Researcher: The target is an acylphosphatase from the PVC group, possibly a single domain of it: MKGHSKQHIRCIFHGRVQGVGFRYTTLHVAGRYDVAGHVRNMPDGTVELVAEGAPGEIEKFIAEVEKRMERYISHKTVERSNQIAGLEGFDIAF

The starting binder is a nanobody: DVQLQESGGGLVQAGGSLRLSCAASGSISSFFLVGWWRQAPGKEREFVARILLGSRTRLADSVKGRFTISIDSAENTLALQMNRLKPEDTAVYYCFAFDNNDYWGQGTQVTVSS

Modelled complex:
Amino acid sequence: MKGHSKQHIRCIFHGRVQGVGFRYTTLHVAGRYDVAGHVRNMPDGTVELVAEGAPGEIEKFIAEVEKRMERYISHKTVERSNQIAGLEGFDIAF
Amino acid sequence: DVQLQESGGGLVQAGGSLRLSCAASGSISSFFLVGWWRQAPGKEREFVARILLGSRTRLADSVKGRFTISIDSAENTLALQMNRLKPEDTAVYYCFAFDNNDYWGQGTQVTVSS
Repeated sequence: MKGHSKQHIRCIFHGRVQGVGFRYTTLHVAGRYDVAGHVRNMPDGTVELVAEGAPGEIEKFIAEVEKRMERYISHKTVERSNQIAGLEGFDIAF
Repeated sequence: DVQLQESGGGLVQAGGSLRLSCAASGSISSFFLVGWWRQAPGKEREFVARILLGSRTRLADSVKGRFTISIDSAENTLALQMNRLKPEDTAVYYCFAFDNNDYWGQGTQVTVSS
């Protein structure tokens, strides 16, 4: 299915994912890809990663984060959308 | 433990300027990320500006061209120069530092009168 070159993705990472450098790693890795969004520690102990960009860029970005953090991740849930929020830059959120 | 202390807030007329400073008990330039967030009454805390890896600056669209963020190595402070202030800039401004742990200041009030 061909449409816009942008996608919005929301990932929730489960496991021992807080306090292990997840946000640090995600922000560092994000600087190498053309993605906008945020990474946030959630009150329930999960980590939320939101990204907007070209699907290929998002996939590479998330795959690298997952690879670096794989020993801490038990699983993730992913929601994809073509409804673009128009996010700008990539940073930590609260 | 790292301690952050903001100063320089106050009341200013629209169109005016303020300079916020954030003093750190540790070396401010050694943090992975340092920056400013703000929170207006009834709103969520929102991003204003940050410096990543001591040099990579990002500002929110709403403040680009009006605000400048910098590190003063001699004073060991993070600064936010705020020019052409608008009533919409009224908020409590928080200094933030990050090196895997979150460090927040107590906040300084900025009020811009119309």

Where do they meet?

Modeller: The structures and outcomes here are all computed predictions, and none is an experimental measurement. Numbering runs sequentially along each chain, not by an antibody scheme. The nanobody's CDR1 and CDR3 loops meet a helical patch of target Arg23, Tyr24, Leu27 and His28. Its CDR2 and framework cover the target's strand and loop residues from Glu88 to Phe94.

Researcher: Take asparagine in place of binder Phe32, which rests on target Tyr24, Leu27 and His28, with tyrosine in place of Asp102, salt-bridged to target Arg23. Does this variant gain or lose affinity?

Modeller: It loses predicted affinity heavily, and no reliable pose emerges. A hydrophobic contact and a charge pair go together, so either could be responsible.

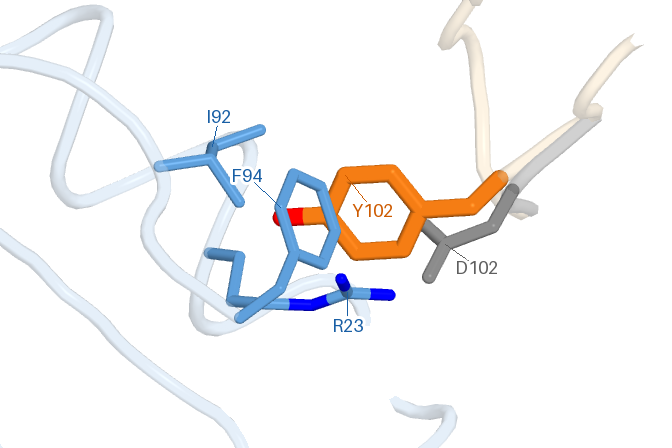
Tyrosine in place of Asp102, overlaid on the earlier pose near target Arg23, Ile92 and Phe94, with the old side chain gray, the new one orange and target residues blue. Throughout, dashed lines are the polar contacts of just the one model drawn; some don't hold up in repeat predictions, and the text doesn't count them.

Researcher: Next come isoleucine in place of Phe32, serine in place of Asp102, and proline in place of Arg58, whose CDR2 side chain reaches target Glu88, Gly89 and Asp91. Does affinity improve?

Modeller: No, predicted affinity falls sharply, leaving the placement uncertain. Position 32 stays hydrophobic, but salt bridges to target Arg23 and Asp91 are removed, and proline may distort the backbone.

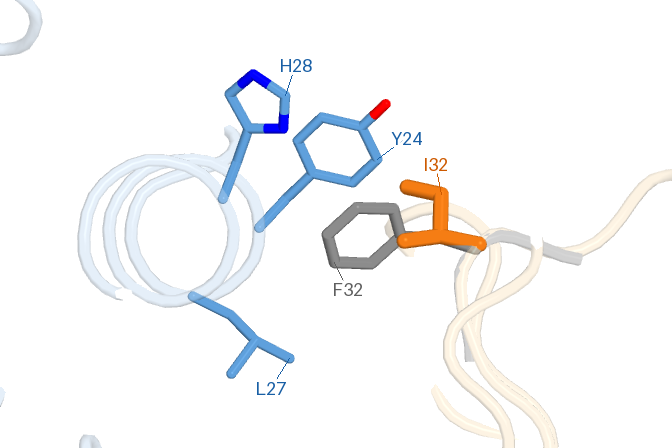
Isoleucine in place of Phe32, overlaid on the earlier pose beside target Tyr24, Leu27 and His28.

Researcher: Leu33 in CDR1 only grazes target Leu27 and Asp91. Should phenylalanine in its place, together with serine in place of Asp102, be avoided?

Modeller: Yes, modelled binding drops steeply, with no dependable pose. The ring may crowd the interface, or the missing charge opposite target Arg23 may matter.

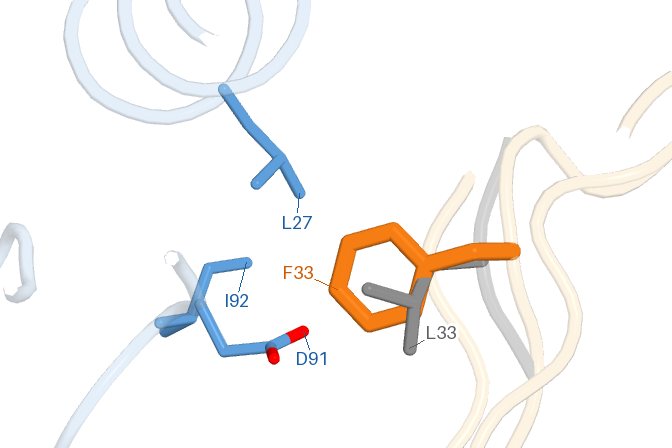
Phenylalanine in place of Leu33, overlaid on the earlier pose near target Leu27, Asp91 and Ile92.

Researcher: What about leucine in place of Phe32, on the helical patch, and aspartate in place of Leu53, a CDR2 residue without lasting target contact? Gain or loss?

Modeller: A predicted gain, so both swaps enter the running best. Leu32 leans on target Tyr24. Asp53 lies against that ring and hydrogen-bonds to target Tyr24 and His28, while binder Leu52 also settles onto Tyr24. Polar links to target Glu88 and Gly21 disappear. A carboxylate suits those hydrogen-bond donors and plausibly compensates, though this variant cannot divide the credit.

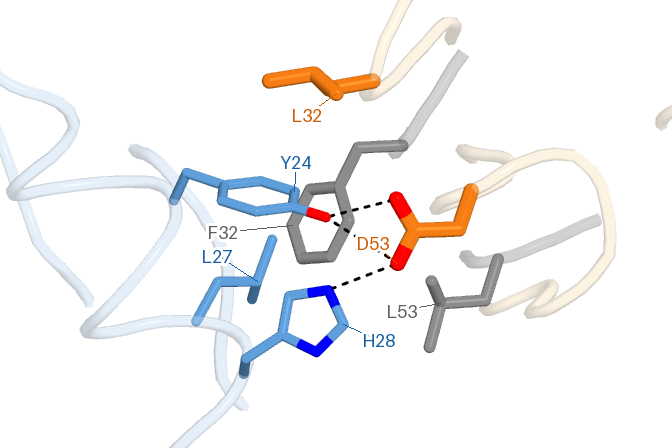
Leucine in place of Phe32 and aspartate in place of Leu53, with target Tyr24, Leu27 and His28.

Researcher: Consider proline in place of Leu33, serine in place of Asp102, and tyrosine in place of Phe98, which sits in CDR3 against target Arg23 and Tyr24. Is that an affinity-raising combination?

Modeller: No, it greatly reduces predicted affinity, and the pose becomes unreliable. A constrained backbone, a lost charge and an added hydroxyl are all possible causes.

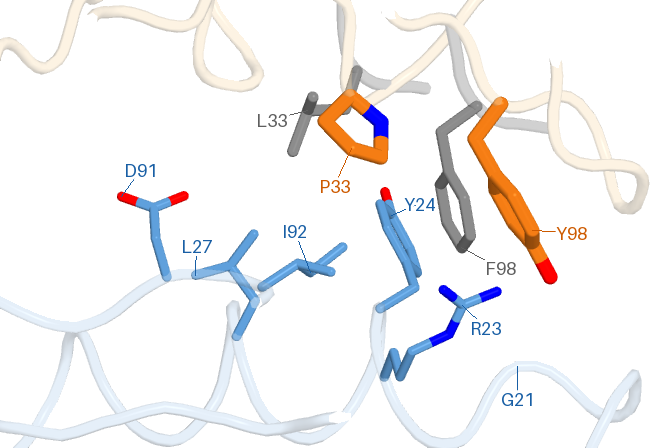
Tyrosine in place of Phe98 and proline in place of Leu33, overlaid on the earlier pose near target Arg23, Tyr24, Leu27 and Asp91.

Researcher: Leu33 just brushes target Leu27, Asp91 and Ile92. Is histidine in its place, alone, something to avoid?

Modeller: Yes, predicted binding is far weaker, with no convincing placement. Despite its light contacts, leucine may fill a space or support the loop in a way a polar ring cannot.

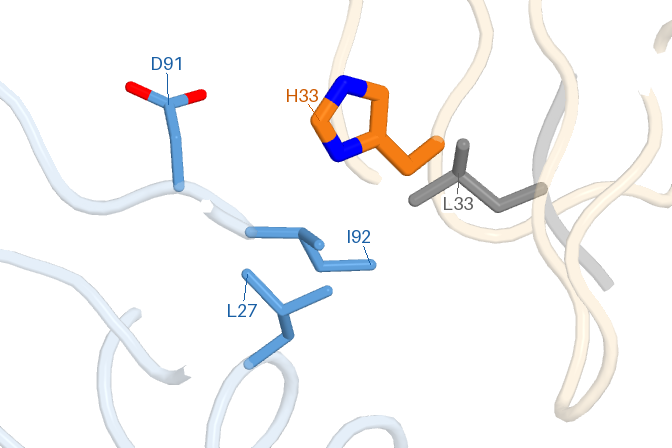
Histidine in place of Leu33, with target Leu27, Asp91 and Ile92.

Researcher: Leu52 in CDR2 lies against target Tyr24 and Leu27. Which way does affinity move with alanine in its place?

Modeller: Far down, by the prediction. Alanine makes no lasting contact, and neighbouring Asp53 loses its packing on target Tyr24 and its hydrogen bond to His28. Leucine probably both covers the hydrophobic patch and positions its neighbour.

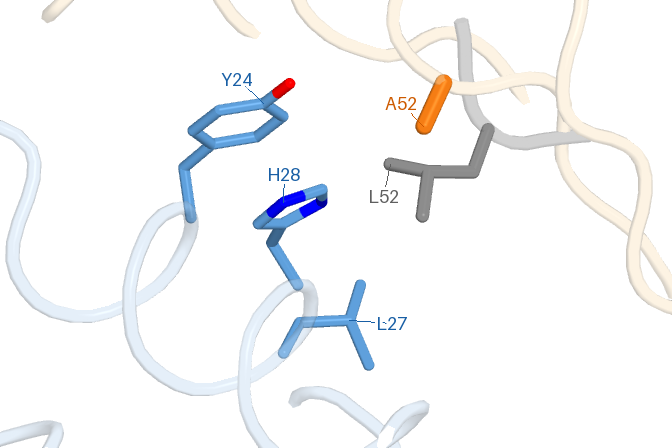
Alanine in place of Leu52, with target Tyr24, Leu27 and His28.

Researcher: Arg50 and Arg58 in CDR2 both pair with target Asp91, while Asp102's CDR3 neighbour Asn100 skims target Gly21, Arg23 and Tyr24. Do valine in place of Arg50, asparagine in place of Arg58 and tyrosine in place of Asn100 improve affinity?

Modeller: No, computed affinity plunges and no clear pose remains. Leaving target Asp91 without either positive partner is a likely contributor.

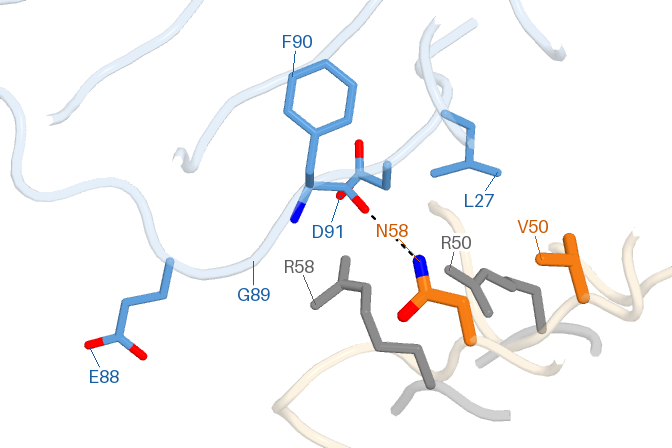
Asparagine in place of Arg58 and valine in place of Arg50, with target Leu27 and Glu88 through Asp91.

Researcher: Should one avoid valine in place of Leu32, tyrosine in place of Arg58 and proline in place of Asp102? The old residues touch target Tyr24, Gly89 and Asp91, and Arg23, respectively.

Modeller: Yes, expected binding drops a long way, without a trustworthy pose. Losing two salt bridges could explain it, though the shorter valine may contribute.

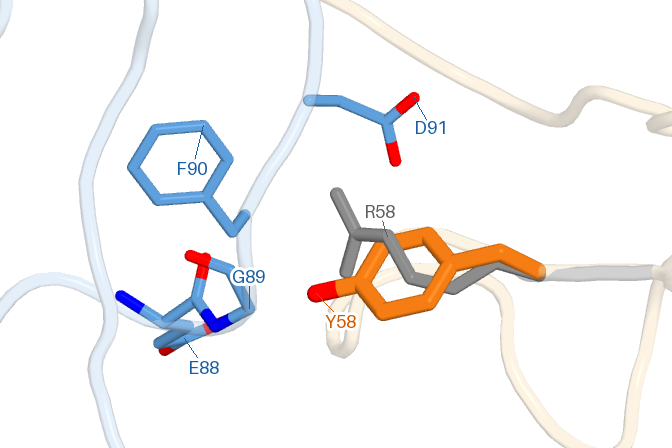
Tyrosine in place of Arg58, overlaid on the earlier pose beside target Glu88 through Asp91.

Researcher: Now lysine in place of Arg50, serine in place of Asp53, and methionine in place of Phe96 in CDR3. Those residues hold target Asp91, Tyr24 and His28, and Phe94, respectively. Is affinity gained or lost?

Modeller: Much is lost in the prediction, and the placement is doubtful. Three contact areas change at once, so I cannot single one out.

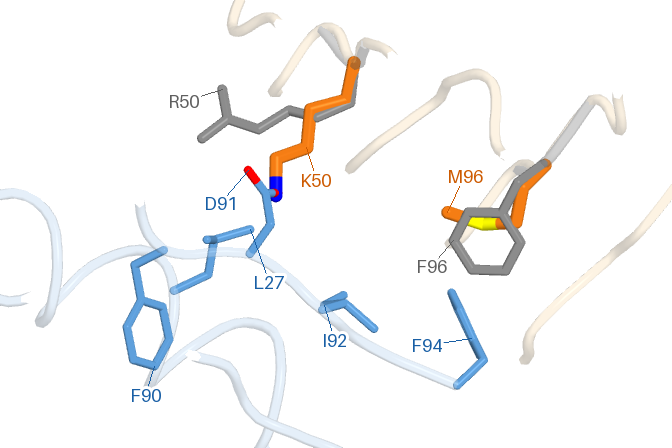
Lysine in place of Arg50 and methionine in place of Phe96, overlaid on the earlier pose near target Asp91, Ile92 and Phe94.

Researcher: Is lysine in place of Arg50 by itself, opposite target Asp91, a gain-of-affinity swap?

Modeller: No, it cuts predicted affinity severely, again without a reliable pose. Positive charge is evidently not enough. Arginine's reach and flat, hydrogen-bonding tip probably matter here.

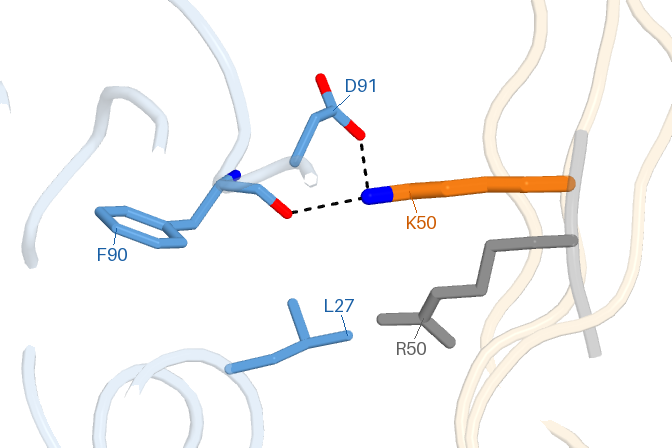
Lysine in place of Arg50, with target Leu27, Phe90 and Asp91.

Researcher: Leu52 covers target Tyr24 and Leu27, and Asp53 bonds to target Tyr24 and His28. Are histidine in place of Leu52 and asparagine in place of Asp53 best avoided?

Modeller: Yes, predicted binding drops, though less drastically. His52 touches only target Leu27, and Asn53 has no stable contact. Binder Leu32 and Leu33 gain packing on the helix, while Phe47, Arg50 and Arg58 lose packing around target Gly89 and Asp91. The nanobody seems to shift as CDR2 releases target Tyr24.

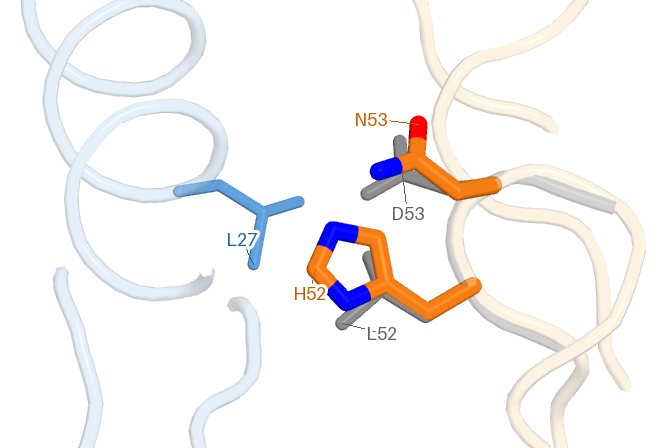
Histidine in place of Leu52 and asparagine in place of Asp53 near target Leu27, with the old binder overlaid on the new pose.

Researcher: How does affinity respond to methionine in place of Leu32, aspartate in place of Phe98 and valine in place of Asp102? Between them, the old residues contact target Tyr24 and Arg23.

Modeller: The predicted loss is large, and no pose is convincing. The new aspartate may be a poor partner for the target's tyrosine ring, and valine cannot pair with Arg23.

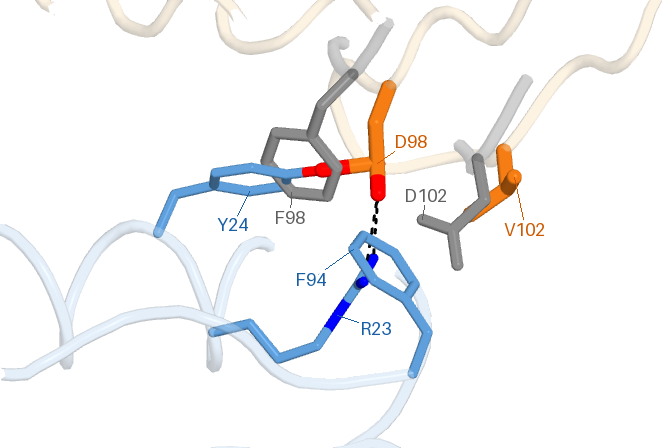
Aspartate in place of Phe98 and valine in place of Asp102, with target Arg23, Tyr24 and Phe94.

Researcher: Does glycine in place of Asn100, which lightly touches target Gly21, Arg23 and Tyr24, raise affinity?

Modeller: Yes, predicted affinity improves, and Gly100 joins the running best. It makes no persistent contact, binder Arg50 loses its packing and salt bridge with target Asp91, and Phe98 leaves target Arg23. The contacts don't explain the gain. Glycine may simply let CDR3 turn more easily.

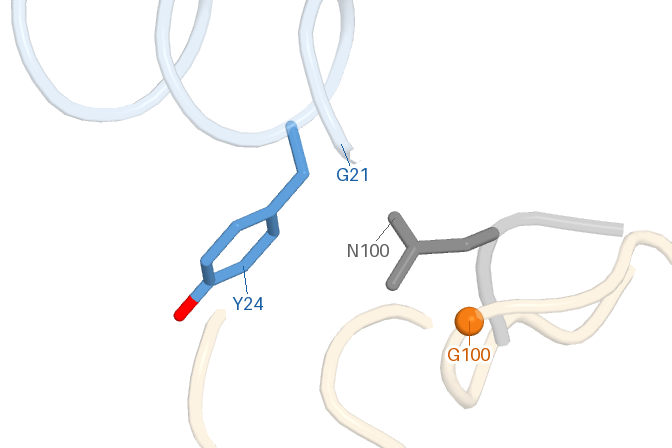
Glycine in place of Asn100, with target Gly21 and Tyr24.

Researcher: Asp53 still bonds to target Tyr24 and His28, and Arg58 pairs with target Asp91. Should tyrosine in place of Asp53 with asparagine in place of Arg58 be avoided?

Modeller: Yes, modelled binding falls steeply and the pose is uncertain. Weakening polar anchors on both the helix and the strand is the likely reason.

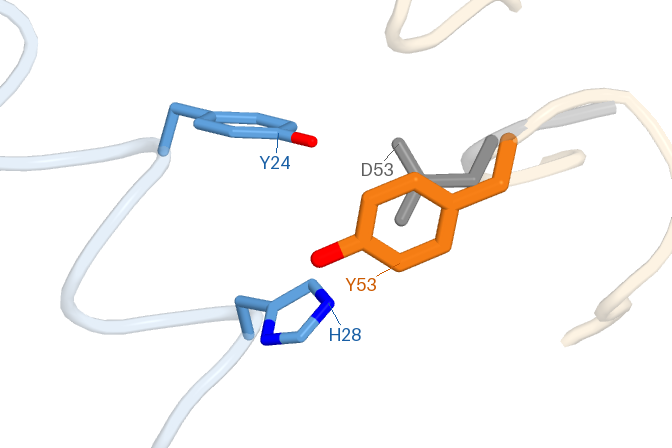
Tyrosine in place of Asp53, overlaid on the earlier pose beside target Tyr24 and His28.

Researcher: Does phenylalanine in place of Leu32, restoring the original residue against target Tyr24, gain or lose affinity?

Modeller: It loses a great deal of predicted affinity. The ring still meets target Tyr24, and binder Arg50 even regains its salt bridge, so the contacts leave this unexplained. The single swap does show that leucine is preferred here, perhaps for its smaller size.

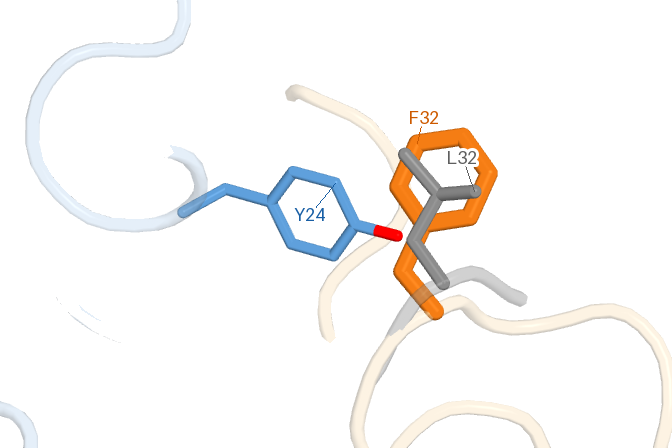
Phenylalanine in place of Leu32, with target Tyr24.

Researcher: Take threonine in place of Ser55, methionine in place of Arg56 and leucine in place of Phe98. In CDR2, Ser55 has no regular contact and Arg56 hydrogen-bonds to target His28, while Phe98 rests on target Tyr24. Does affinity improve?

Modeller: Yes, predicted affinity rises, and all three pass into the running best. Thr55 stays clear of the target, Met56 lies against target His28, and Leu98 lightly touches target Arg23, Tyr24 and Ile92. Binder Arg50 recovers its packing and salt bridge with target Asp91. Less bulk may allow closer seating, but no one swap can claim the gain.

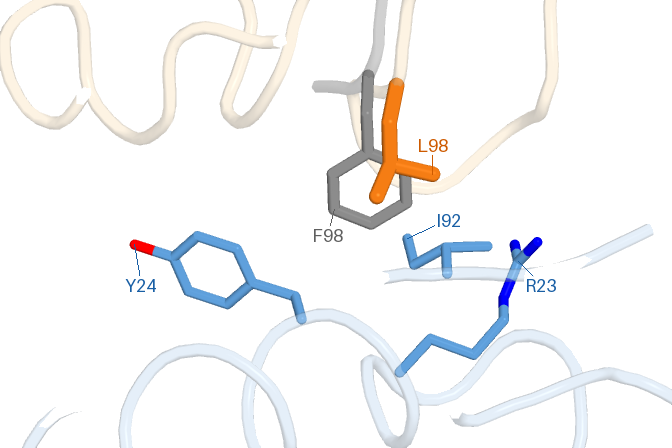
Leucine in place of Phe98, with target Arg23, Tyr24 and Ile92.

Researcher: Is glutamate in place of Asp102, the partner of target Arg23, one to avoid?

Modeller: Yes, predicted binding weakens, although the salt bridge survives. The contacts give no reason, but the longer, more flexible side chain may cost more to hold in position.

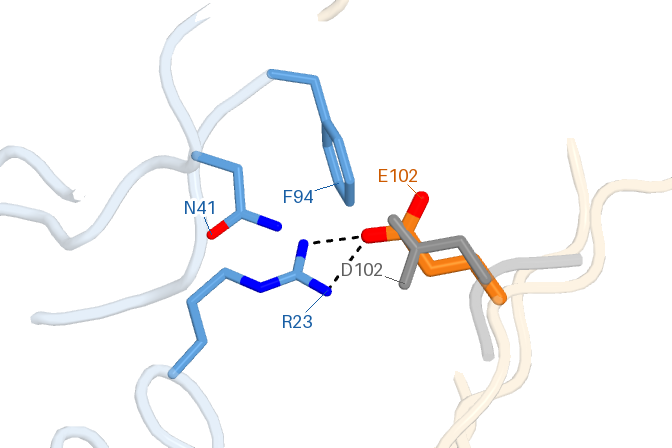
Glutamate in place of Asp102, with target Arg23, Asn41 and Phe94.

Researcher: Leu32 rests on target Tyr24, and Leu98 grazes target Arg23, Tyr24 and Ile92. With phenylalanine in place of each, is affinity gained or lost?

Modeller: It is lost by a wide margin in the prediction. Both rings contact target Tyr24, but binder Trp37 comes off target Ile92, and Arg58 loses a hydrogen bond to the backbone of target Phe90. The bulk may push the binder off the strand. Phenylalanine at 32 was already costly alone, so the effect at 98 remains unclear.

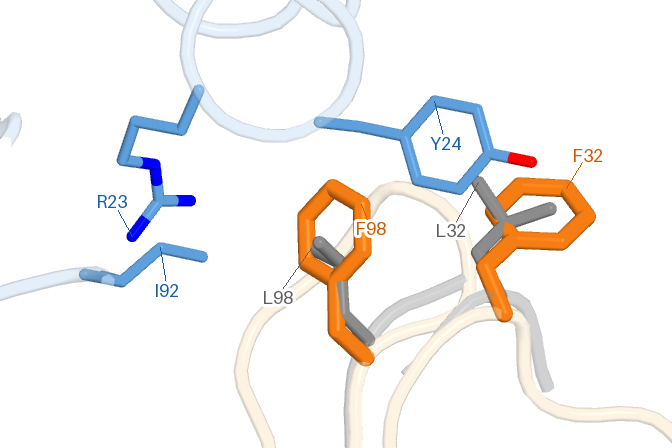
Phenylalanine in place of both Leu98 and Leu32, with target Arg23, Tyr24 and Ile92.

Researcher: Which design is best overall?

Modeller: The one carrying Leu32, Asp53, Thr55, Met56, Leu98 and Gly100, which has a confidently modelled interface and far better predicted binding than the start: DVQLQESGGGLVQAGGSLRLSCAASGSISSFLLVGWWRQAPGKEREFVARILDGTMTRLADSVKGRFTISIDSAENTLALQMNRLKPEDTAVYYCFALDGNDYWGQGTQVTVSS

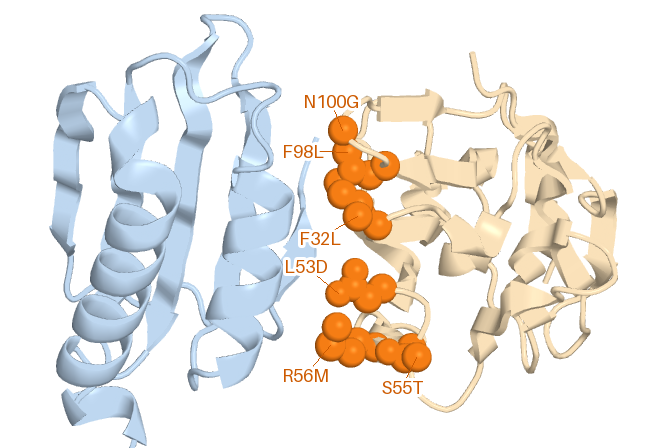
The final complex, with the target pale blue, the binder pale orange and side chains that differ from the start as orange spheres.

Researcher: What does this target want from a binder?

Modeller: On the target's helical patch of Tyr24, Leu27 and His28, the predictions favor leucines at binder positions 32 and 52, with Asp53 accepting hydrogen bonds and Met56 alongside. They favor arginines at 50 and 58 facing target Asp91, and a short acid at 102 facing target Arg23. Binder Phe47 also meets target Asp91, while Trp37, Phe96 and Trp104 surround target Phe94, though none of those aromatics is varied alone.

Leucine at 33 and glycine at 100 are preferred despite making little or no contact. The clearest things to avoid are phenylalanine at 32, histidine at 33, alanine at 52, lysine at 50 and glutamate at 102. Those last two suggest that a side chain's shape matters here even when its charge is kept.